# Changes to a minibinder against 3-oxoacyl-[acyl-carrier-protein] reductase

The target was 3-oxoacyl-[acyl-carrier-protein] reductase, an enzyme of fatty acid synthesis. The sequence used may represent only part of the protein.

Target sequence: MDVNVNGVFLGMKYVVPVMLEAGRGSIINMASVAGLDGSLGMSPYNASKHAVVGLTKAAALELAADNVRVNSVHPSPVNTRMMRAVEEGMGSSQEDMSLSIPIGRYAESSDISNLVLFLADDASDFITGVQYRVDGGMGV

The site consisted of an exposed β-strand, the helices flanking it and a nearby arginine. The starting design, a 69-residue minibinder, paired its first strand with that target strand and laid its second helix alongside.

Starting sequence: PLQLFVDLATGLVIFFAGGKLRPIKLPKDPKKAKAAVKKEFAEDDDDDEEEEDFEELAEDIVEKLAARQ

The two are predicted to dock like this:
């Protein structure tokens, strides 16, 4: 059924032994606002992104005692090559799609990486099992 | 899907992308981050726009992590 869900599970399976040996770690699963918000229809994509949330929460609880944190990141549209293809397929412009984002623009990759940097850093050491929106207010 | 596993005490960053673990030791010089990431992603065909977007995000992450050392 789902390469996305199996991939996240397998990634954690392969990396957890390494982090347990190190005695620490931060696992960051990339998902989407599609993993948090409902949408019309029951697309396999939306279901798979929601499953990433379940995997994140379960892993966070299982690994907390071992000083390994597990969190997920949920971007709105990001200004990328993939997003150009999505816009073309939907017959929409970046300007039109940005209307649904309260900040008024797509995220840039740096908006995502800045959150990842924080979640990797010891400044976030009390944060585990959390779903982080980086969506310009889209999901409020 | 892109996953990231980080141990800042040792400087080990592991990306899991395309079904493959891609371990990267944080370079001391952030300017070397792009080369370090490109080396680990080089096995894949560059025609895939999704993979190129993941690689570019990974480059930015490694550069920022290295800069904080």
């Amino acid at each position: 059924m789902d390469v996305n869900v199996n991939g996240v599970f397998l990634g954690m399976k392969y990396v957890v032994p390494v982090m347990l040996e190190a005695g620490r770690g931060s696992i960051i699963n990339m998902a989407s606002v599609a993993g948090l918000d409902g949408s019309l229809g029951m697309s396999p994509y939306n279901a798979s992104k929601h499953a990433v949330v379940g995997l994140t929460k379960a892993a966070a609880l299982e690994l907390a005692a071992d000083n390994v944190r597990v969190n997920s990141v949920h971007p709105s549209p990001v200004n990328t090559r993939m997003m150009r293809a999505v816009e073309e397929g939907m017959g929409s412009s970046q300007e039109d799609m940005s209307l649904s984002i309260p900040i008024g623009r797509y995220a840039e990759s740096s908006d995502i990486s800045n959150l990842v940097l924080f979640l990797a850093d010891d400044a976030s050491d009390f944060i585990t099992g959390v779903q982080y929106r980086v969506d310009g207010g889209m999901g409020v | 899907p892109l996953q990231l596993f980080v141990d800042l005490a040792t400087g080990l960053v592991i990306f899991f992308a395309g079904g493959k673990l891609r371990p990267i030791k944080l370079p001391k010089d952030p300017k070397k981050a792009k080369a370090a990431v490109k080396k680990e992603f080089a096995e894949d065909d560059d025609d895939d726009e999704e993979e190129e977007d993941f690689e570019e995000l990974a480059e930015d992450i490694v550069e920022k992590l290295a800069a904080r050392q």

Binder Leu2, Leu4 and Val6 made backbone hydrogen bonds to target Met30, Ile28 and Ser26, respectively. Binder Phe5 and Phe16 covered the target helix around Gly11, while the binder's second helix ran from target Arg81 past Ser113 to Asp121.

All structures and binding outcomes here were computed predictions, not measurements. Each variant was made from, and compared with, the best design at that point, called the parent.

## F5L

Variant F5L — predicted effect: neutral for binding. In the binder's first strand, Phe5 had rested against target Gly11, Met12, Val15, Met19 and Ile27. Leucine kept Val15, Met19 and Ile27 but no longer reached Gly11 or Met12, and binder Asp7 lost touch with target Arg24. A smaller hydrophobic side chain apparently covered enough of this patch. The change was not kept.

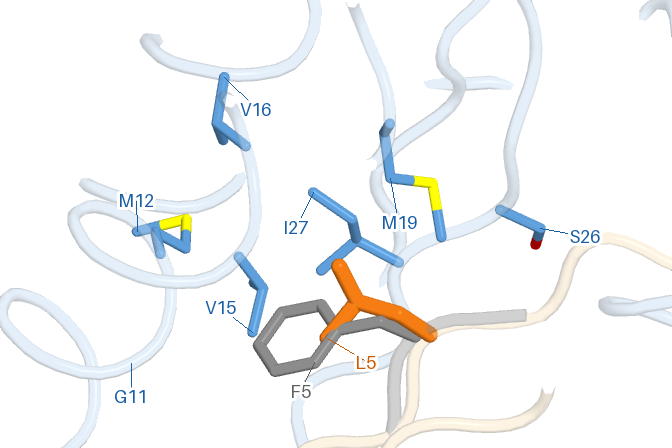
F5L, with the old side chain in gray, the new one in orange and target residues, including Met12, Val15, Met19 and Ile27, in blue. Here and below, any dashes link polar atoms that lie close in one sampled model; only those that persist from model to model count as bonds in the text.

## L4I

The L4I variant was predicted to bind the target more strongly than the parent. This first-strand position kept its backbone hydrogen bond to target Ile28, but its side chain shifted from Ile28 to target Met30 and Val116. Binder Asp7 and Ala9 drew away from target Arg24. Isoleucine branches close to the backbone and generally suits strands, and here it may also have helped by bridging the target's strand and neighboring helix. This variant became the parent.

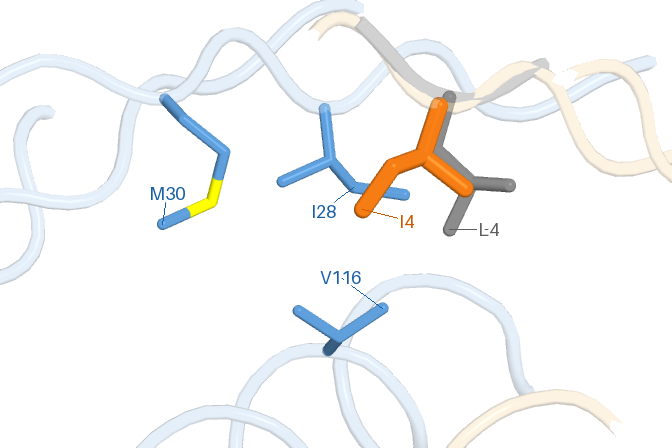
L4I beside target Ile28, Met30 and Val116.

## V6A

With V6A in place, predicted binding stayed level. Like valine, alanine held the first strand's backbone hydrogen bond to target Ser26 and touched Ala120. Binder Ala9 and Lys64 picked up packing against target Arg24 and Ser113, respectively. The backbone probably mattered more here than side-chain size. The parent kept Val6.

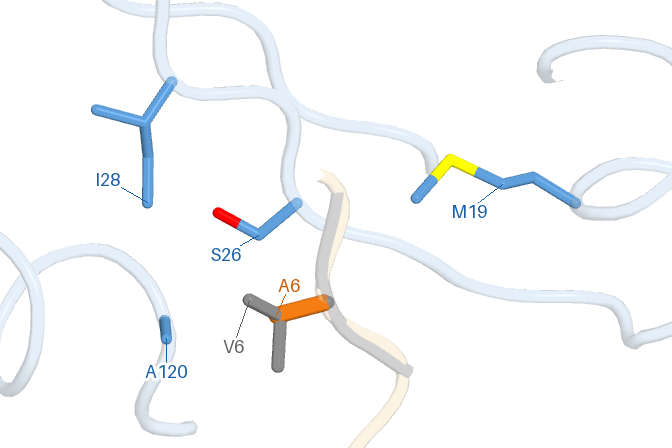
V6A with target Met19, Ser26, Ile28 and Ala120.

## E49D

Variant E49D — computed effect: neutral for binding. Binder Glu49, in the second helix, had leaned against target Arg81, and aspartate did the same. Shortening the side chain preserved both the charge and the contact, which likely explained the tolerance. The parent was unchanged.

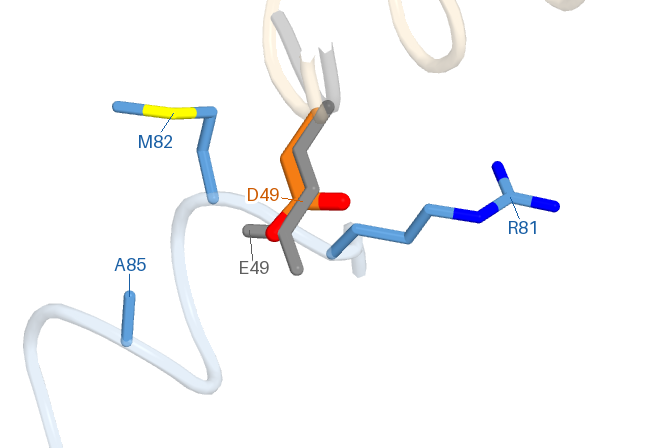
E49D near target Arg81, Met82 and Ala85.

## P1T

In the model, the P1T variant seemed to bind about as strongly as the parent. At the binder's N-terminus, Pro1 had sat against target Asn4 and Val8. Threonine stayed on Val8 and formed hydrogen bonds with target Asn4 and Lys49. Such bonds at a chain end may do little more than replace bonds to water. The change was not carried forward.

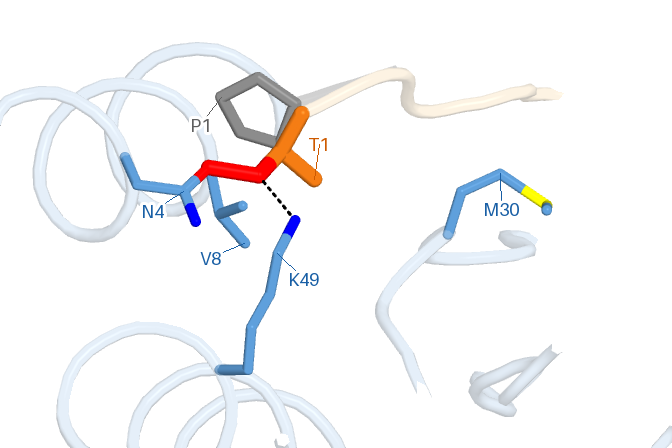
P1T with target Asn4, Val8, Met30 and Lys49.

## Q3Y

With Q3Y in place, modelled binding held steady. First-strand Gln3 had touched target Val8 and hydrogen-bonded to its backbone and to Asn29. Tyrosine instead bonded to the backbone of target Gly11 and lay against Asn29. Binder Glu50 gained a salt bridge to target Lys49 and binder Asp53 a hydrogen bond to target Thr80, while binder Phe16 lost target Leu10. The gains and losses plausibly cancelled, and Gln3 stayed.

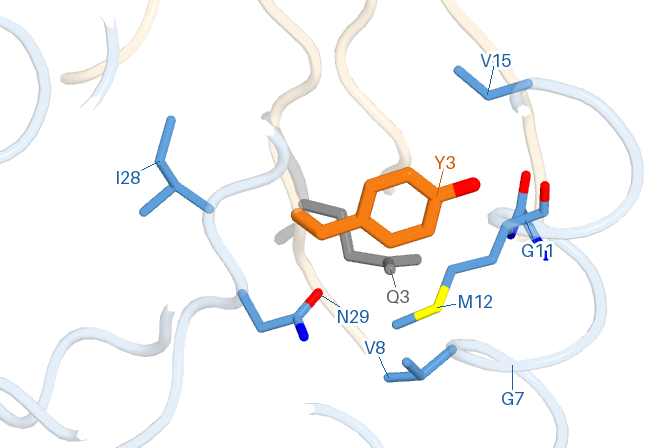
Q3Y among target residues including Val8, Gly11 and Asn29.

## L2V, F5I, L12I and E52P

Variant L2V, F5I, L12I and E52P — predicted effect: unfavorable for binding. In the first strand, Val2 preserved leucine's contacts with target Met30, but Ile5 retained only Met12 and Ile27 of the target patch under Phe5. Second-strand Leu12 had only grazed target Val18, and isoleucine made no lasting contact. Pro52 gave up a salt bridge to target Arg81 and may have strained the second helix.

Binder Pro1 also came off the target, although Gln3 and Asp53 found some new contacts. Thinner hydrophobic coverage and the helical proline were both plausible causes, but neither was isolated. The set was dropped.

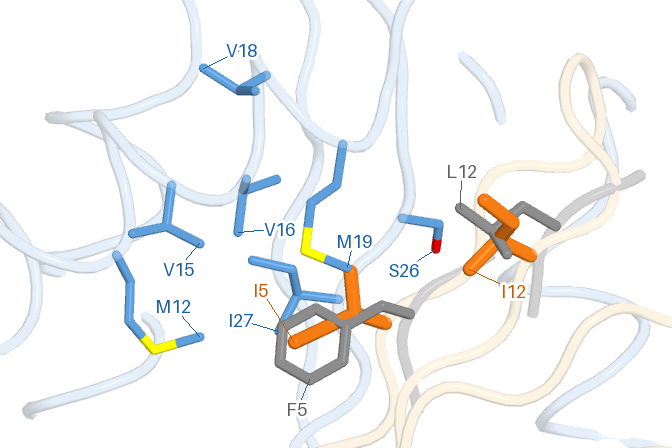
F5I and L12I with target residues including Met12, Val15, Val18, Met19 and Ile27.

## D60Y

The D60Y variant was expected to bind less strongly than the parent. Asp60, in the binder's second helix, had nestled against target Ser113 and hydrogen-bonded to it. Tyrosine lost both interactions and lay against target Ser109 instead. Although binder Glu52 gained a backbone hydrogen bond to target Arg81, the result suggested that a short polar side chain suited this serine-rich surface better than a bulky ring. Asp60 was retained.

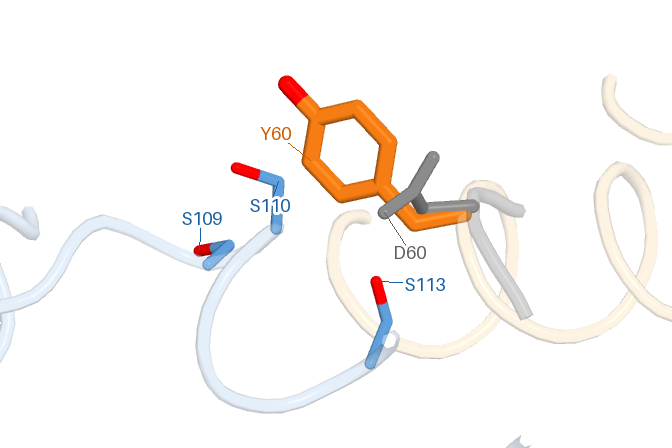
D60Y facing target Ser109, Ser110 and Ser113.

## P1I, L21I, E52R and K64Y

With P1I, L21I, E52R and K64Y in place, predicted binding fell sharply. Ile1 extended the N-terminal contacts to target Lys49 and Val52, and third-strand Ile21 stayed on target Tyr14. In the second helix, Arg52 put a positive charge beside target Arg81, where glutamate had made a salt bridge. Tyr64 touched target Ser113 and Asn114 but lacked lysine's hydrogen bonds to them and its contact with Leu117.

Binder Leu57 and Asp60 also lost target Ser113, while binder Asp7 and Leu8 gained target Arg24 and Ala120. Charge repulsion and the disruption around Ser113 probably outweighed the gains, though their shares could not be separated. None of the changes was kept.

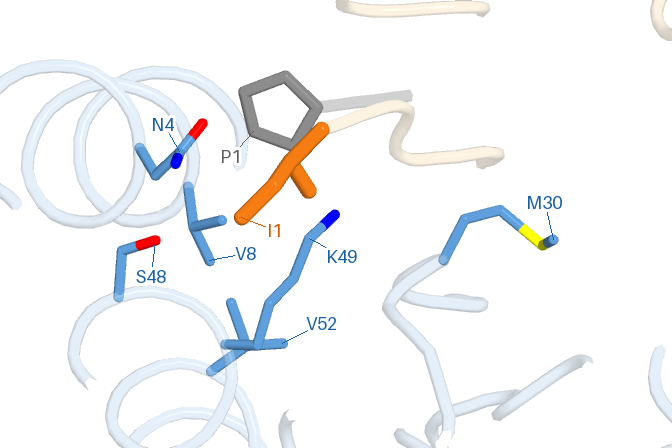
P1I with target residues including Asn4, Val8, Lys49 and Val52.

## L57W

Variant L57W — modelled effect: neutral for binding. Leu57, in the second helix, had contacted target Ser109, Ile112 and Ser113. Tryptophan reached farther, to target Met30 and Val116, and hydrogen-bonded to Ser113 and the Ser109 backbone. However, binder Asp60 lost its packing against Ser113, and binder Lys64 its hydrogen bond there. The ring appeared to gain contacts at its neighbors' expense, and Leu57 remained.

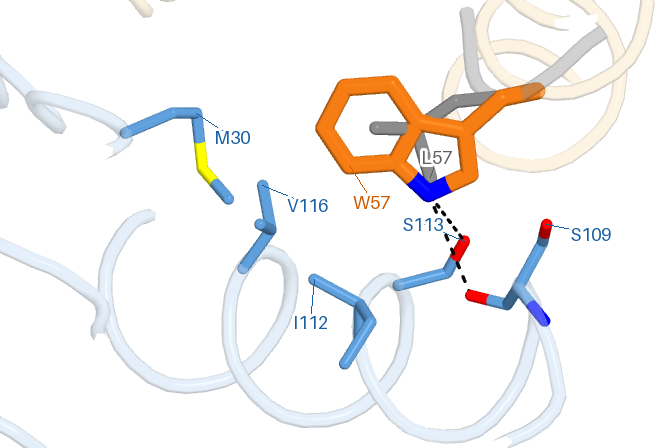
L57W with target Met30, Ser109, Ile112, Ser113 and Val116.

## F5L, D7L, E49D and L57Q

The variant combining F5L, D7L, E49D and L57Q was predicted to bind far less strongly than the parent. It could not be placed reliably on the target, so its contacts were unknown. F5L and E49D had each been neutral alone, which pointed to the other changes or to the combination. L57Q put a polar group where leucine had met target Ile112, and D7L removed a first-strand negative charge near target Arg24. Either might have contributed, and the parent stood.

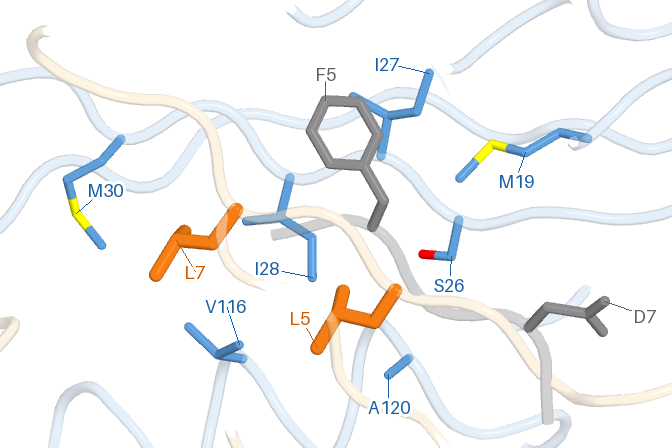
F5L and D7L with target residues including Met19, Ser26, Ile27 and Ile28.

## R22Y, D45G, E56D and L65F

With R22Y, D45G, E56D and L65F in place, predicted binding rose. Binder positions 22, in the third strand, and 45, in a loop, had no lasting target contact before or after. In the second helix, Asp56 preserved glutamate's salt bridge to target Arg81. Leu65 had reached only target Leu117, whereas phenylalanine spread across Val116, Leu117 and Ala120.

The first strand also gained contacts, with binder Ile4, Val6 and Asp7 meeting target Ile28, Ser26 and Arg24, respectively. Binder Leu57 lost target Ser113, and binder Lys64 its hydrogen bond to target Asn114. Fuller hydrophobic coverage by Phe65 was a reasonable explanation, but no variant tested it alone. All four changes passed into the new parent.

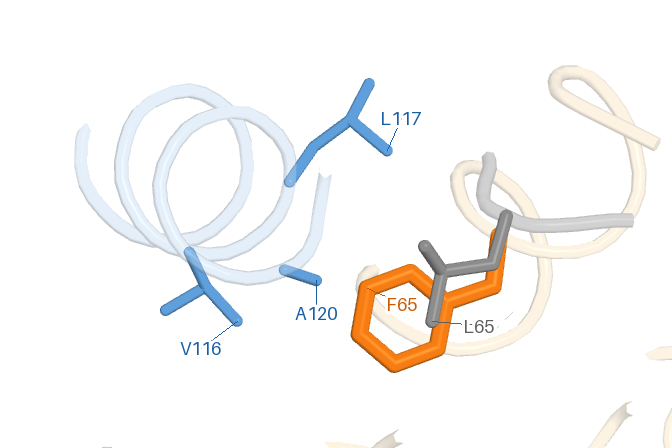
L65F against target Val116, Leu117 and Ala120.

## A67P

Variant A67P — predicted effect: strongly unfavorable for binding. Neither alanine nor proline engaged the target from this position near the end of the second helix. Even so, binder Ile4 lost its packing against target Ile28 and Met30, as did binder Val6 against target Ser26. Proline lacks the backbone hydrogen that a helix needs, so it may have distorted the fold and shifted the first strand indirectly. The change was discarded.

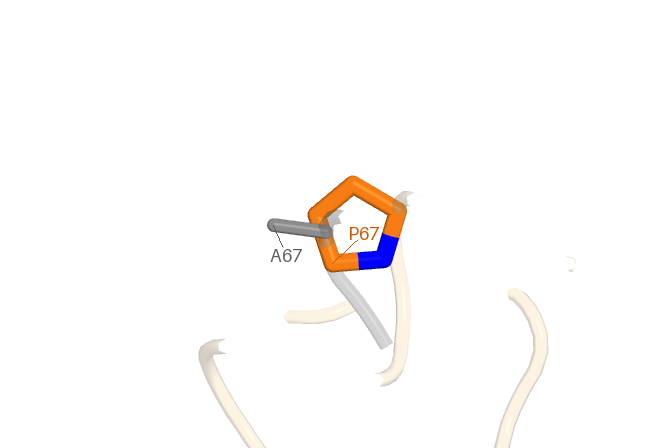
A67P, with no target residue near enough to be drawn.

## Q3R, V6P, E52S and F65P

By prediction, the variant with Q3R, V6P, E52S and F65P bound far less strongly than the parent. No dependable model of the complex emerged, leaving only the parent's contacts as a guide. Proline at binder position 6 could have disrupted strand pairing with target Ser26, and at position 65 it replaced the helical residue covering target Val116, Leu117 and Ala120. The other changes replaced the glutamine bonded to target Val8 and Asn29 and an acid paired with target Arg81. No single cause could be assigned, and the set was dropped.

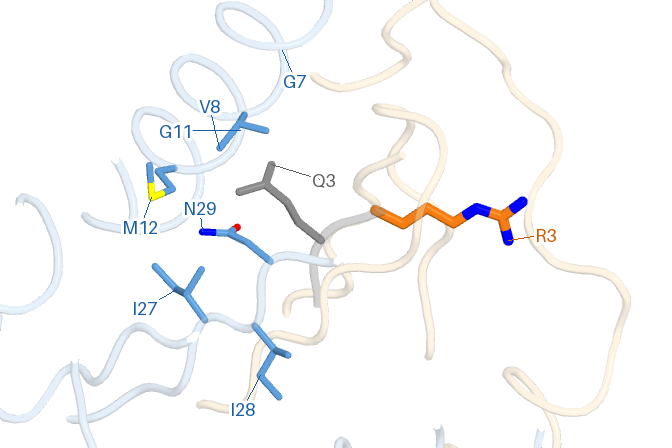
Q3R with target residues including Val8, Gly11, Met12 and Asn29.

## I4L, Y22R, D56E and F65L

With I4L, Y22R, D56E and F65L in place, computed binding fell steeply. These reversions restored the starting sequence except for Gly45. Binder Leu4 kept target Ile28 but lost Met30 and Val116, and binder Leu65 retreated to target Leu117 alone. Binder Arg22 remained off the interface, and Glu56 still paired with target Arg81.

Binder Val6, Leu8 and Leu12 also lost packing, although Leu57 and Lys64 gained contacts. The result was consistent with positions 4 and 65 supporting a shared hydrophobic patch, and suggested that D45G alone could not sustain the earlier gains. The parent was retained.

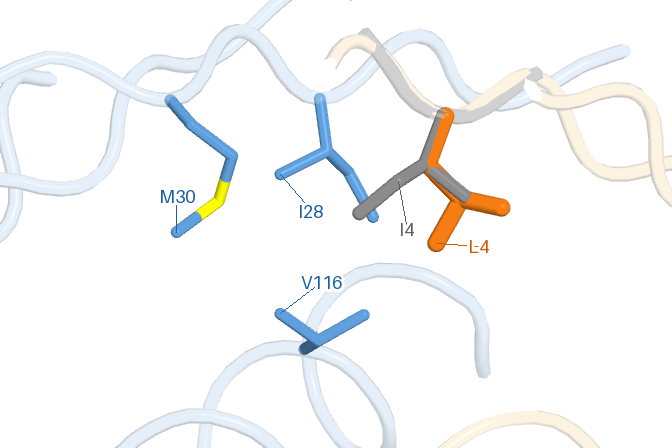
I4L beside target Ile28, Met30 and Val116.

## F16Y

Variant F16Y — expected effect: neutral for binding. From the binder's second strand, both rings covered target Gly7, Leu10, Gly11 and Tyr14. Glycines leave a flat surface on a helix that can accommodate an aromatic ring, and the added hydroxyl apparently neither helped nor interfered. Phe16 stayed.

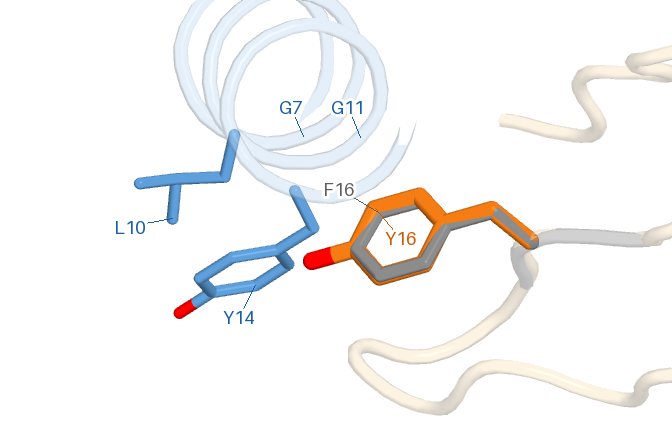
F16Y over target Gly7, Leu10, Gly11 and Tyr14.

## V6A in the Phe65 background

Made from the current parent, the V6A variant was again predicted to bind about as strongly. Alanine kept the backbone hydrogen bond to target Ser26 but lost valine's packing against Ser26 and Ala120. Binder Ile4 lost target Val116, while binder Leu8 gained target Asp121. Tolerance in both backgrounds supported the inference that this position served mainly through its backbone. The change was not adopted.

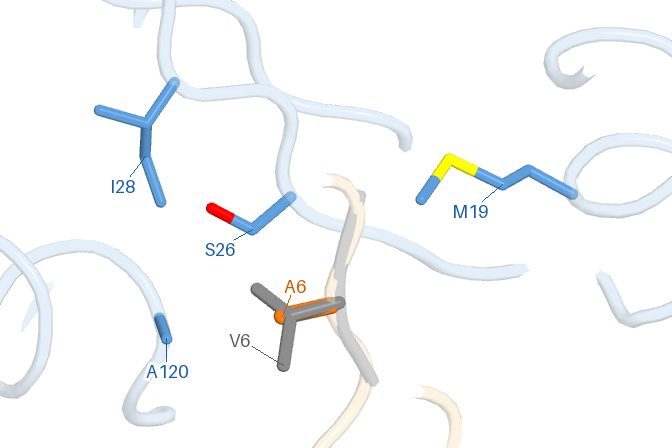
V6A near target Met19, Ser26, Ile28 and Ala120.

## The resulting design

The best design overall carried L4I, R22Y, D45G, E56D and L65F. Its predicted binding was far better than that of the starting design, and its interface was modelled with confidence.

Final sequence: PLQIFVDLATGLVIFFAGGKLYPIKLPKDPKKAKAAVKKEFAEDGDDDEEEEDFEDLAEDIVEKFAARQ

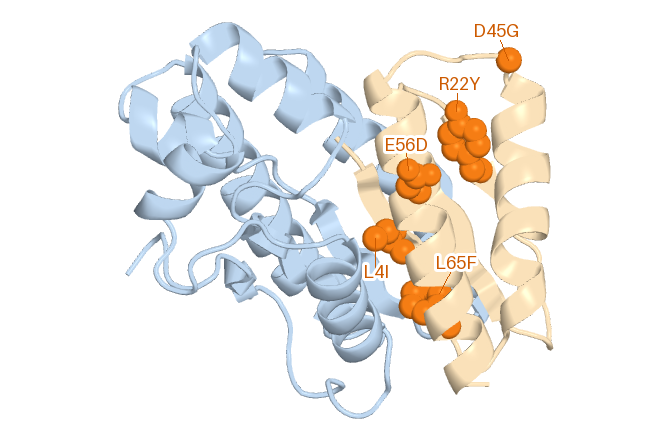
The whole final complex, with the target in pale blue, the binder in pale orange and the side chains that differ from the start as orange spheres.

## What the target wanted from a binder

The predictions favored a binder strand paired through positions 2, 4 and 6 with target Met30, Ile28 and Ser26, backed by hydrophobic coverage around target Val116. Isoleucine was preferred to leucine at binder position 4, the only gain traced to a single change. The best design also brought Ile61 and Phe65 onto that patch. On the target helix around Gly11, binder position 5 accepted phenylalanine or leucine, and position 16 phenylalanine or tyrosine. Elsewhere, valine or alanine served at position 6, and leucine or tryptophan at 57.

Along the binder's second helix, the favored designs kept acidic residues at 49, 52, 53 and 56 around target Arg81, with Asp60 and Lys64 hydrogen-bonded to target Ser113 and Arg68 paired with target Asp121. Extra hydrogen bonds at the N-terminus brought no predicted benefit. The predictions argued directly against tyrosine at 60 and proline at 67. With less certainty, because those changes came in groups, they also disfavored other prolines in the pairing strand or second helix, a positive charge at 52, glutamine at 57 and tyrosine at 64.